A nanobody against a putative pterin-4-alpha-carbinolamine dehydratase

The target is a putative pterin-4-alpha-carbinolamine dehydratase from Pseudomonadota.

Target sequence: MTTTTPSSMLPKKDWSRESRRALSPTEVVAQLGLLPGWRLAGDGADVAIEKSFTFANYHETMAFVNAVAFIAHVQDHHPDLSVHYGRCTVRLNTHDVGGISATDVECATRIDALLLLQAA

Starting nanobody (VHH), numbered sequentially along the chain: QVQLQESGGGLVQAGGSLRLSCAVSGISVSTHNMYWYRQAPGKQRELVAIITKGGRLYYADSAKGRFTISRDNTKNTVYLQMDNLKPEDTAVYYCNAWDKDPEYWGQGTQVTVSS

In silico complex, binder last:
Amino acid sequence: MTTTTPSSMLPKKDWSRESRRALSPTEVVAQLGLLPGWRLAGDGADVAIEKSFTFANYHETMAFVNAVAFIAHVQDHHPDLSVHYGRCTVRLNTHDVGGISATDVECATRIDALLLLQAA
Amino acid sequence: QVQLQESGGGLVQAGGSLRLSCAVSGISVSTHNMYWYRQAPGKQRELVAIITKGGRLYYADSAKGRFTISRDNTKNTVYLQMDNLKPEDTAVYYCNAWDKDPEYWGQGTQVTVSS
Repeated sequence: MTTTTPSSMLPKKDWSRESRRALSPTEVVAQLGLLPGWRLAGDGADVAIEKSFTFANYHETMAFVNAVAFIAHVQDHHPDLSVHYGRCTVRLNTHDVGGISATDVECATRIDALLLLQAA
Repeated sequence: QVQLQESGGGLVQAGGSLRLSCAVSGISVSTHNMYWYRQAPGKQRELVAIITKGGRLYYADSAKGRFTISRDNTKNTVYLQMDNLKPEDTAVYYCNAWDKDPEYWGQGTQVTVSS
């Protein structure tokens, strides 16, 4: 059951009833196979999934950055972003579990879906 | 200039073994995450195994228990030991290196498993 307060215009996903864990190595490979262009980055507790997105200019890049911020808010899960004139690199991990979790995969999926909005 | 050169492919009977090598120059195998991918005719390229720069190992379900990725830092080479091979393992196998852009690919080596 999702509870929304009257003051919130952007409800967030409630992870409080989830037992989050680091995905096993095999699970990570399976998920990367479903996520075009996402790659394993870093190592150990800092291991993450990462993808670079390229754009024609800074305005397009920042529009993407703002859309990612919306997803991060809704998912209550915030990637690390590296932003340049025509490129944004998105890096996701779950610090609390010292690895990659299902939350990172869901965020990656929603971020990729931003690129499909123009096709719809 | 970075180069990845795969070798060790060939024709082998089901149940047999092959060891693929990826000889690397221009970068160190210890500073990049190293990948094996494969692509069968008419199929999408799929990830098989990863060895991270810190030595952590990741395997696809189809490879786990049969394939072993490893590396030799002194030879700057990554290996894929493939045991108990099945006809479904028939594919071109590619070595890939990535730490940050750009990523690097080899040309691939053919593995054919006959029944």

All structures and changes in binding described here are computed predictions, not measurements.

1. The first variant changes Y to G at binder position 58, in CDR2, where the tyrosine rests against target P25, V28, V29 and L40. The predicted consequence for complex formation is a large loss relative to the parent, here the starting design. No reliable bound arrangement emerges, probably because glycine leaves this hydrophobic patch uncovered.

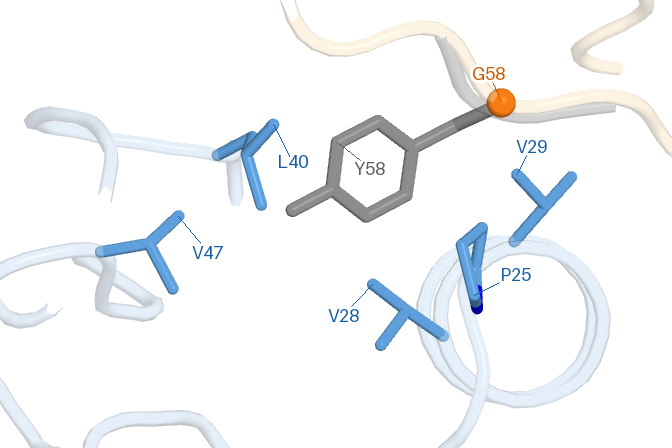
Y to G at position 58, overlaid on the parent's pose, with the old side chain gray, the new residue orange and target P25, V28, V29, L40 and V47 blue. The close-ups each come from a single predicted structure, whose polar contacts are dashed; the description keeps to bonds found in a majority of the models.

2. This variant combines R to E at position 56 (CDR2) with E to R at position 103 (CDR3). In the parent, R56 lies against target G44, and E103 forms a salt bridge with target R39. The predicted effect is strongly unfavorable for binding, and the binder's placement becomes uncertain. An arginine facing R39 could turn attraction into repulsion, but neither charge reversal is tested alone.

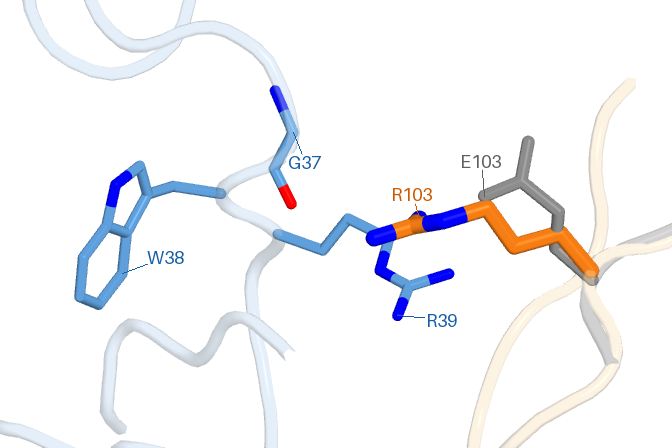
E to R at position 103, overlaid on the parent's pose near target G37, W38 and R39.

3. Y to S at position 58 replaces the ring covering target P25, V28, V29 and L40 with a small polar side chain. Carrying it, the binder is predicted to bind far worse than the parent. The model cannot place it reliably, which suggests that a hydroxyl is no substitute for tyrosine's broad nonpolar surface.

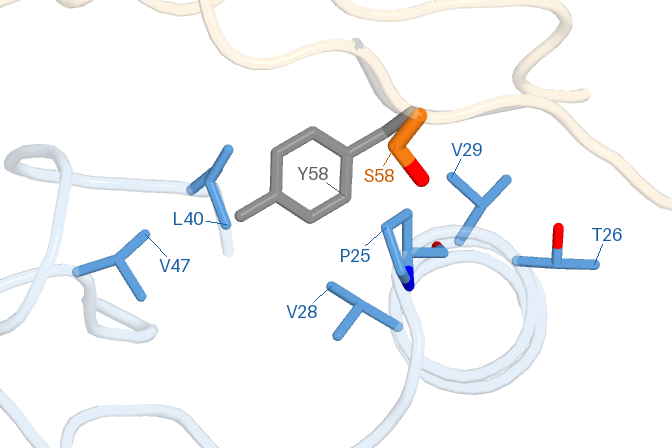
Y to S at position 58, overlaid on the parent's pose beside target P25, V28, V29 and L40.

4. I to P at position 50 (CDR2) comes with E to Q at position 103. The isoleucine touches target L40, while the glutamate pairs with target R39. For complex formation, the computed result is a large loss, with no dependable pose. Proline may distort the binder's strand, and glutamine cannot form a salt bridge; either could contribute.

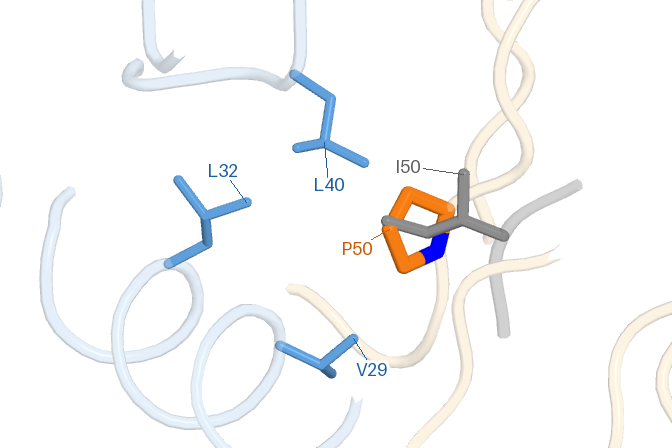
I to P at position 50, with target V29, L32 and L40.

5. T to Y at position 52 enlarges a CDR2 residue that hydrogen bonds to target D43. The modelled effect on binding is strongly unfavorable. The complex is too uncertain to assign new contacts, but a bulky ring may not fit where the short threonine sits.

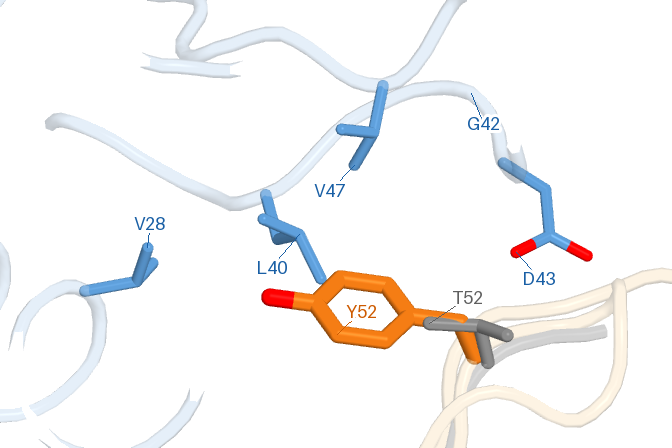
T to Y at position 52, overlaid on the parent's pose near target L40, G42 and D43.

6. Two CDR2 mutations come together: G to P at position 54 and Y to V at position 58. The G54 backbone hydrogen bonds to target D43, and Y58 covers the hydrophobic patch. With both, the binder is expected to bind far worse than the parent, and no clear binding mode appears. Proline restricts the loop and lacks a backbone NH, while valine has less reach than tyrosine, so both are plausible causes.

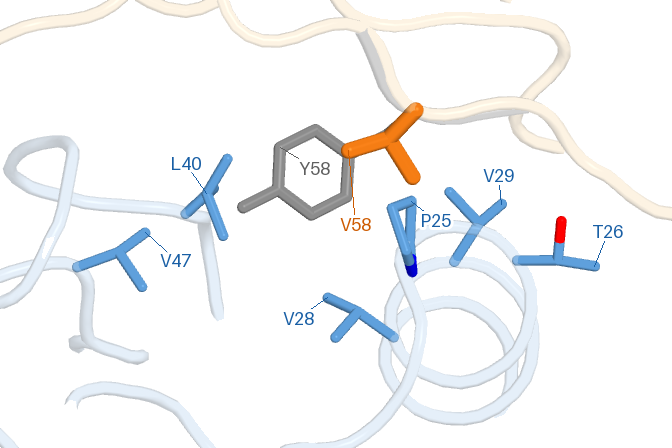
Y to V at position 58, overlaid on the parent's pose beside target P25, V28, V29 and L40.

7. W to Y at position 98 alters a CDR3 residue that lies against target R39, L40, A41 and E50. The predicted consequence for complex formation is a gain. Y98 gives up L40, keeps the other contacts and adds a hydrogen bond to E50, while binder D101 gains a salt bridge with target R87. A smaller ring with a hydroxyl seems better suited to this charged surface. This variant becomes the parent.

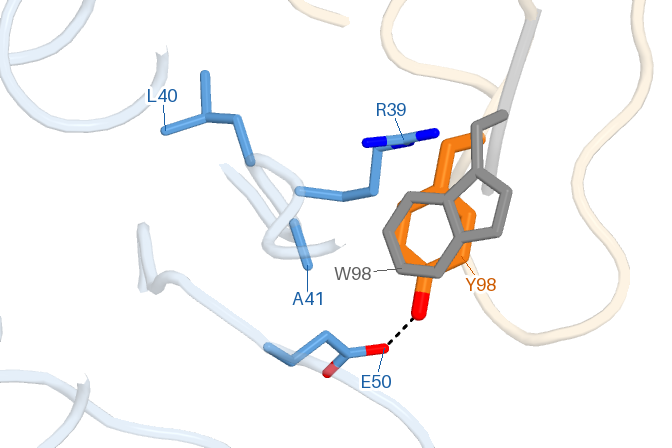
W to Y at position 98, with target R39, L40, A41 and E50.

8. R to N at position 56 accompanies Y to G at position 58, replacing the residues that touch target G44 and the hydrophobic patch, respectively. The computed effect is strongly unfavorable for binding. N56 hydrogen bonds to target D43, but G58 only grazes P25, T26 and V29. Binder Y59 and K64 gain contacts with target T26, and D101 pairs with target R39, while hydrogen bonds from binder N33 to target L40 and from D101 to target S52 disappear. The new contacts apparently cannot make up for the missing ring.

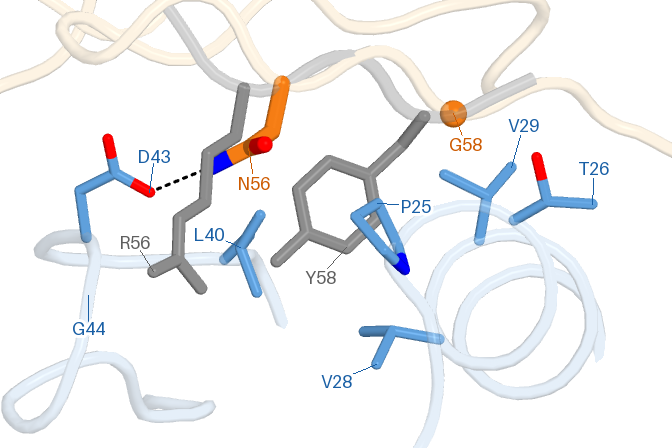
Y to G at position 58 and R to N at position 56, with target P25, V29, L40, D43 and G44.

9. D to S at position 101, in CDR3, removes a carboxylate that hydrogen bonds to target S52 and forms a salt bridge with target R87. Carrying serine, the binder is predicted to bind about as well as the parent. S101 only brushes S52, so the lost polar contacts may be worth little in this pose, perhaps because water competes for them. The parent keeps D101.

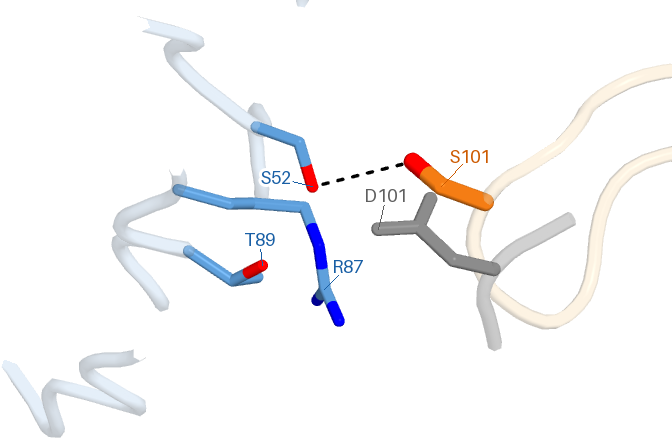
D to S at position 101, with target S52, R87 and T89.

10. This variant has V to I at binder position 29 (CDR1) and P to R at position 102 (CDR3). Neither original residue touches the target consistently. The modelled consequence for complex formation is a gain. The new residues make no lasting contact either, but the pose shifts. Binder D101 gains a salt bridge with target R39 and settles against S52, though it also nears the like-charged E50. Binder T52 and G54 lose their hydrogen bonds to target D43, and R56 leaves target G44. These contacts do not clearly explain the gain, and neither mutation can be credited alone. Both join Y98 in the new parent.

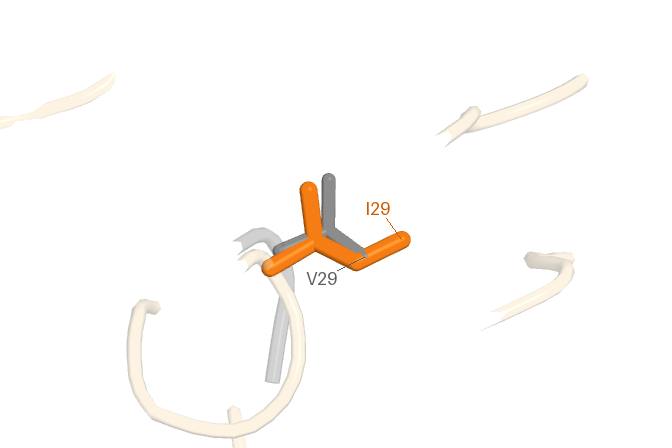
V to I at binder position 29, with the previous binder overlaid on the new pose and no target residue close enough to draw.

11. N to H at position 33 (CDR1) is paired with Y to H at position 58. N33 hydrogen bonds to the backbone of target L40, and Y58 still covers its patch. The predicted effect is unfavorable for binding. H33 leans on L40 and bonds to the backbone of target G42 instead; H58 keeps P25, V28 and V29 but loses L40. Binder K64 gains a hydrogen bond to target T26. The smaller ring may preserve only part of tyrosine's role, though the change at position 33 could also matter.

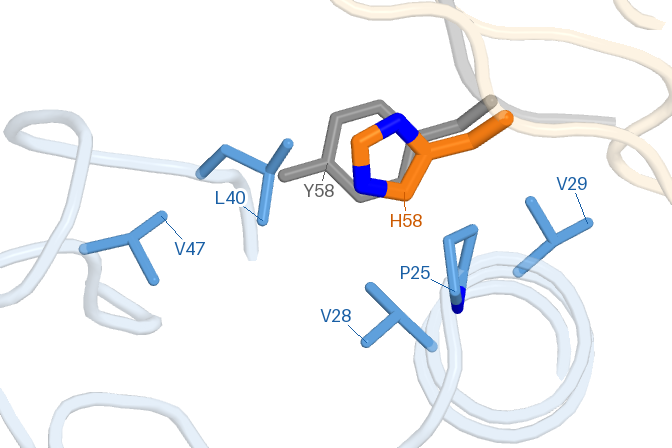
Y to H at position 58, with target P25, V28, V29, L40 and V47.

12. N to P at position 33 and I to M at position 50 alter two partners of target L40, one bonding to its backbone and the other packed against it. With this pair, the binder is expected to bind far worse than the parent, and its position on the target is unresolved. Proline cannot replace asparagine's hydrogen bond, and flexible methionine may fit less snugly, but their effects cannot be separated.

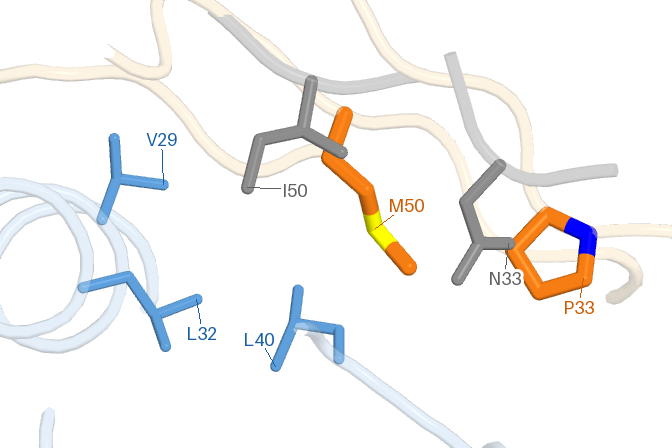
I to M at position 50 and N to P at position 33, with target V29, L32 and L40.

13. I to R at position 50 exchanges the same nonpolar neighbor of target L40 for a long, charged residue. The predicted consequence for complex formation is a large loss. No trustworthy pose results, plausibly because arginine is costly to bury beside a leucine.

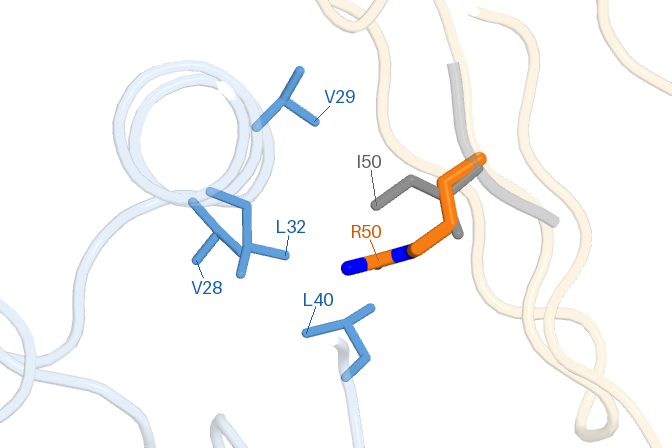
I to R at position 50, overlaid on the parent's pose near target V28, V29, L32 and L40.

14. Y to D at position 58 comes with Y to H at position 98. Y58 sits on the hydrophobic patch, while Y98 now rests on target G37 and R39. The computed effect on binding is strongly unfavorable, leaving the complex poorly defined. Aspartate's charge probably suits the patch badly; the contribution of H98 is unknown.

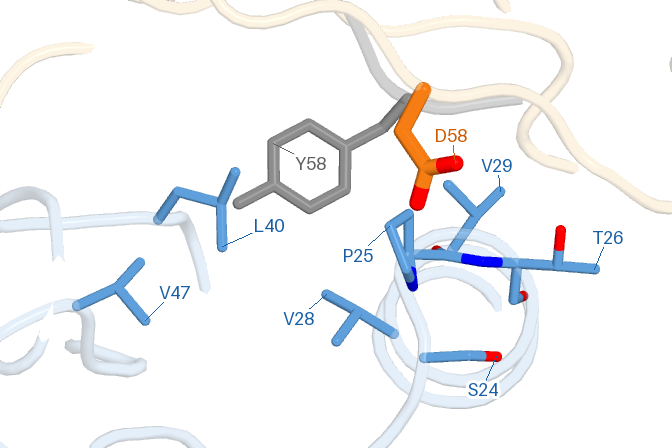
Y to D at position 58, overlaid on the parent's pose beside target P25, V28, V29 and L40.

15. T to N at position 52 joins Y to L at position 58. In this parent, T52 only skims target L40, and Y58 contacts P25, V28, V29 and L40. Carrying both mutations, the binder is predicted to bind worse than the parent. N52 hydrogen bonds to target D43, and L58 touches the same residues as tyrosine, so the contacts alone do not explain the decline. Leucine may match the patch's chemistry while fitting its shape less well.

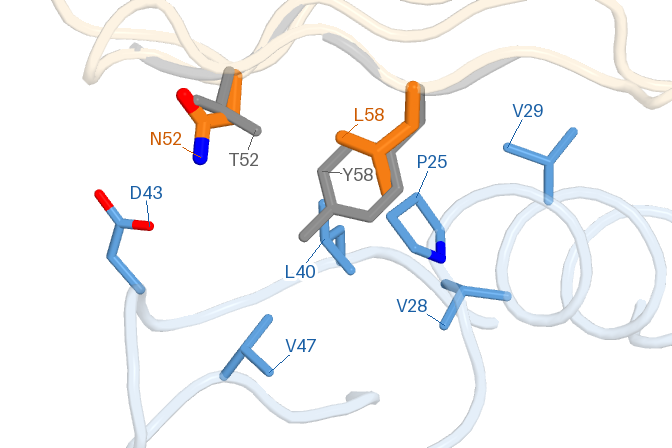
Y to L at position 58 and T to N at position 52, with target P25, V28, V29, L40 and D43.

16. Y to E at position 58 and Y to M at position 59 replace adjacent CDR2 tyrosines. The first covers the hydrophobic patch, and the second lightly touches target P25, T26 and V29. For complex formation, the modelled result is a large loss, without a credible pose. Charge on the patch is a likely cause, although M59 may contribute.

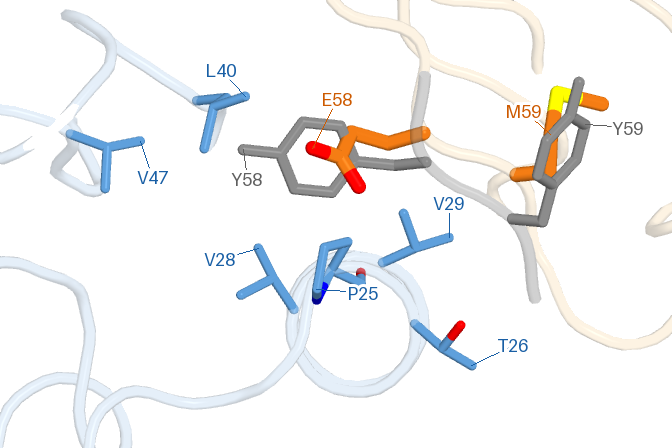
Y to E at position 58 and Y to M at position 59, with target P25, T26, V28, V29 and L40.

17. Y to R at position 58 puts a positive side chain where the ring meets target P25, V28, V29 and L40. The predicted effect is strongly unfavorable for binding, and no convincing complex forms in the model. Size alone seems insufficient here when the side chain ends in a charge.

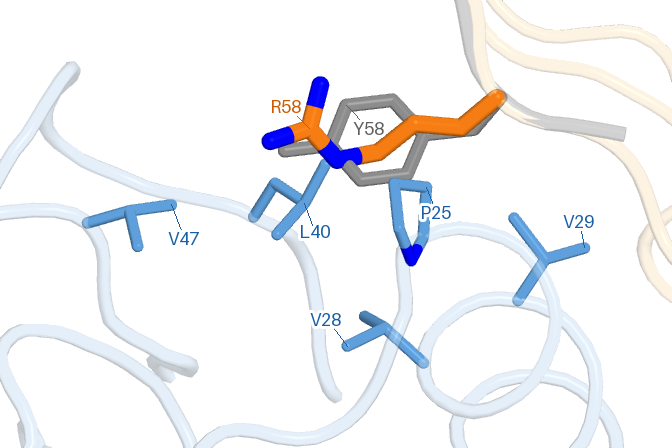
Y to R at position 58, with target P25, V28, V29, L40 and V47.

The best design overall is variant 10, which carries V to I at position 29, W to Y at position 98 and P to R at position 102. It is predicted to bind far better than the starting nanobody, and its interface is modelled with confidence.

Final sequence: QVQLQESGGGLVQAGGSLRLSCAVSGISISTHNMYWYRQAPGKQRELVAIITKGGRLYYADSAKGRFTISRDNTKNTVYLQMDNLKPEDTAVYYCNAYDKDREYWGQGTQVTVSS

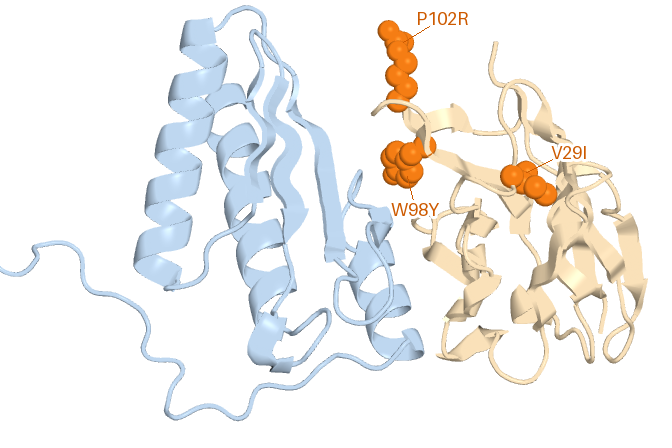
The whole final complex, with the target pale blue, the binder pale orange and the side chains that differ from the start as orange spheres.

The predictions favor a binder that covers the target's helical patch and neighboring L40 with largely nonpolar side chains. Tyrosine is the preferred residue at binder position 58. Glycine, serine and arginine each cause large predicted losses alone, and variants containing histidine or leucine lose less, though each has a second mutation. Nonpolar I50 against target L40 and framework L47 against target V29 and L32 extend this surface. Binder N33 and Y35 supply hydrogen bonds to the L40 backbone, and D61 touches target T26; Y35, L47 and D61 remain untested.

Around target R39, the predictions favor tyrosine over tryptophan at binder position 98. Acidic D101 pairs with target R39 and R87, although serine does about as well before the pose shifts. Binder I29 and R102 are favored as a pair, despite making no steady contact. The predictions argue against small or charged residues at position 58, arginine at 50 and tyrosine at 52. On the weaker evidence of paired mutations, they also discourage proline at 33, 50 or 54 and removing the negative charge at 103.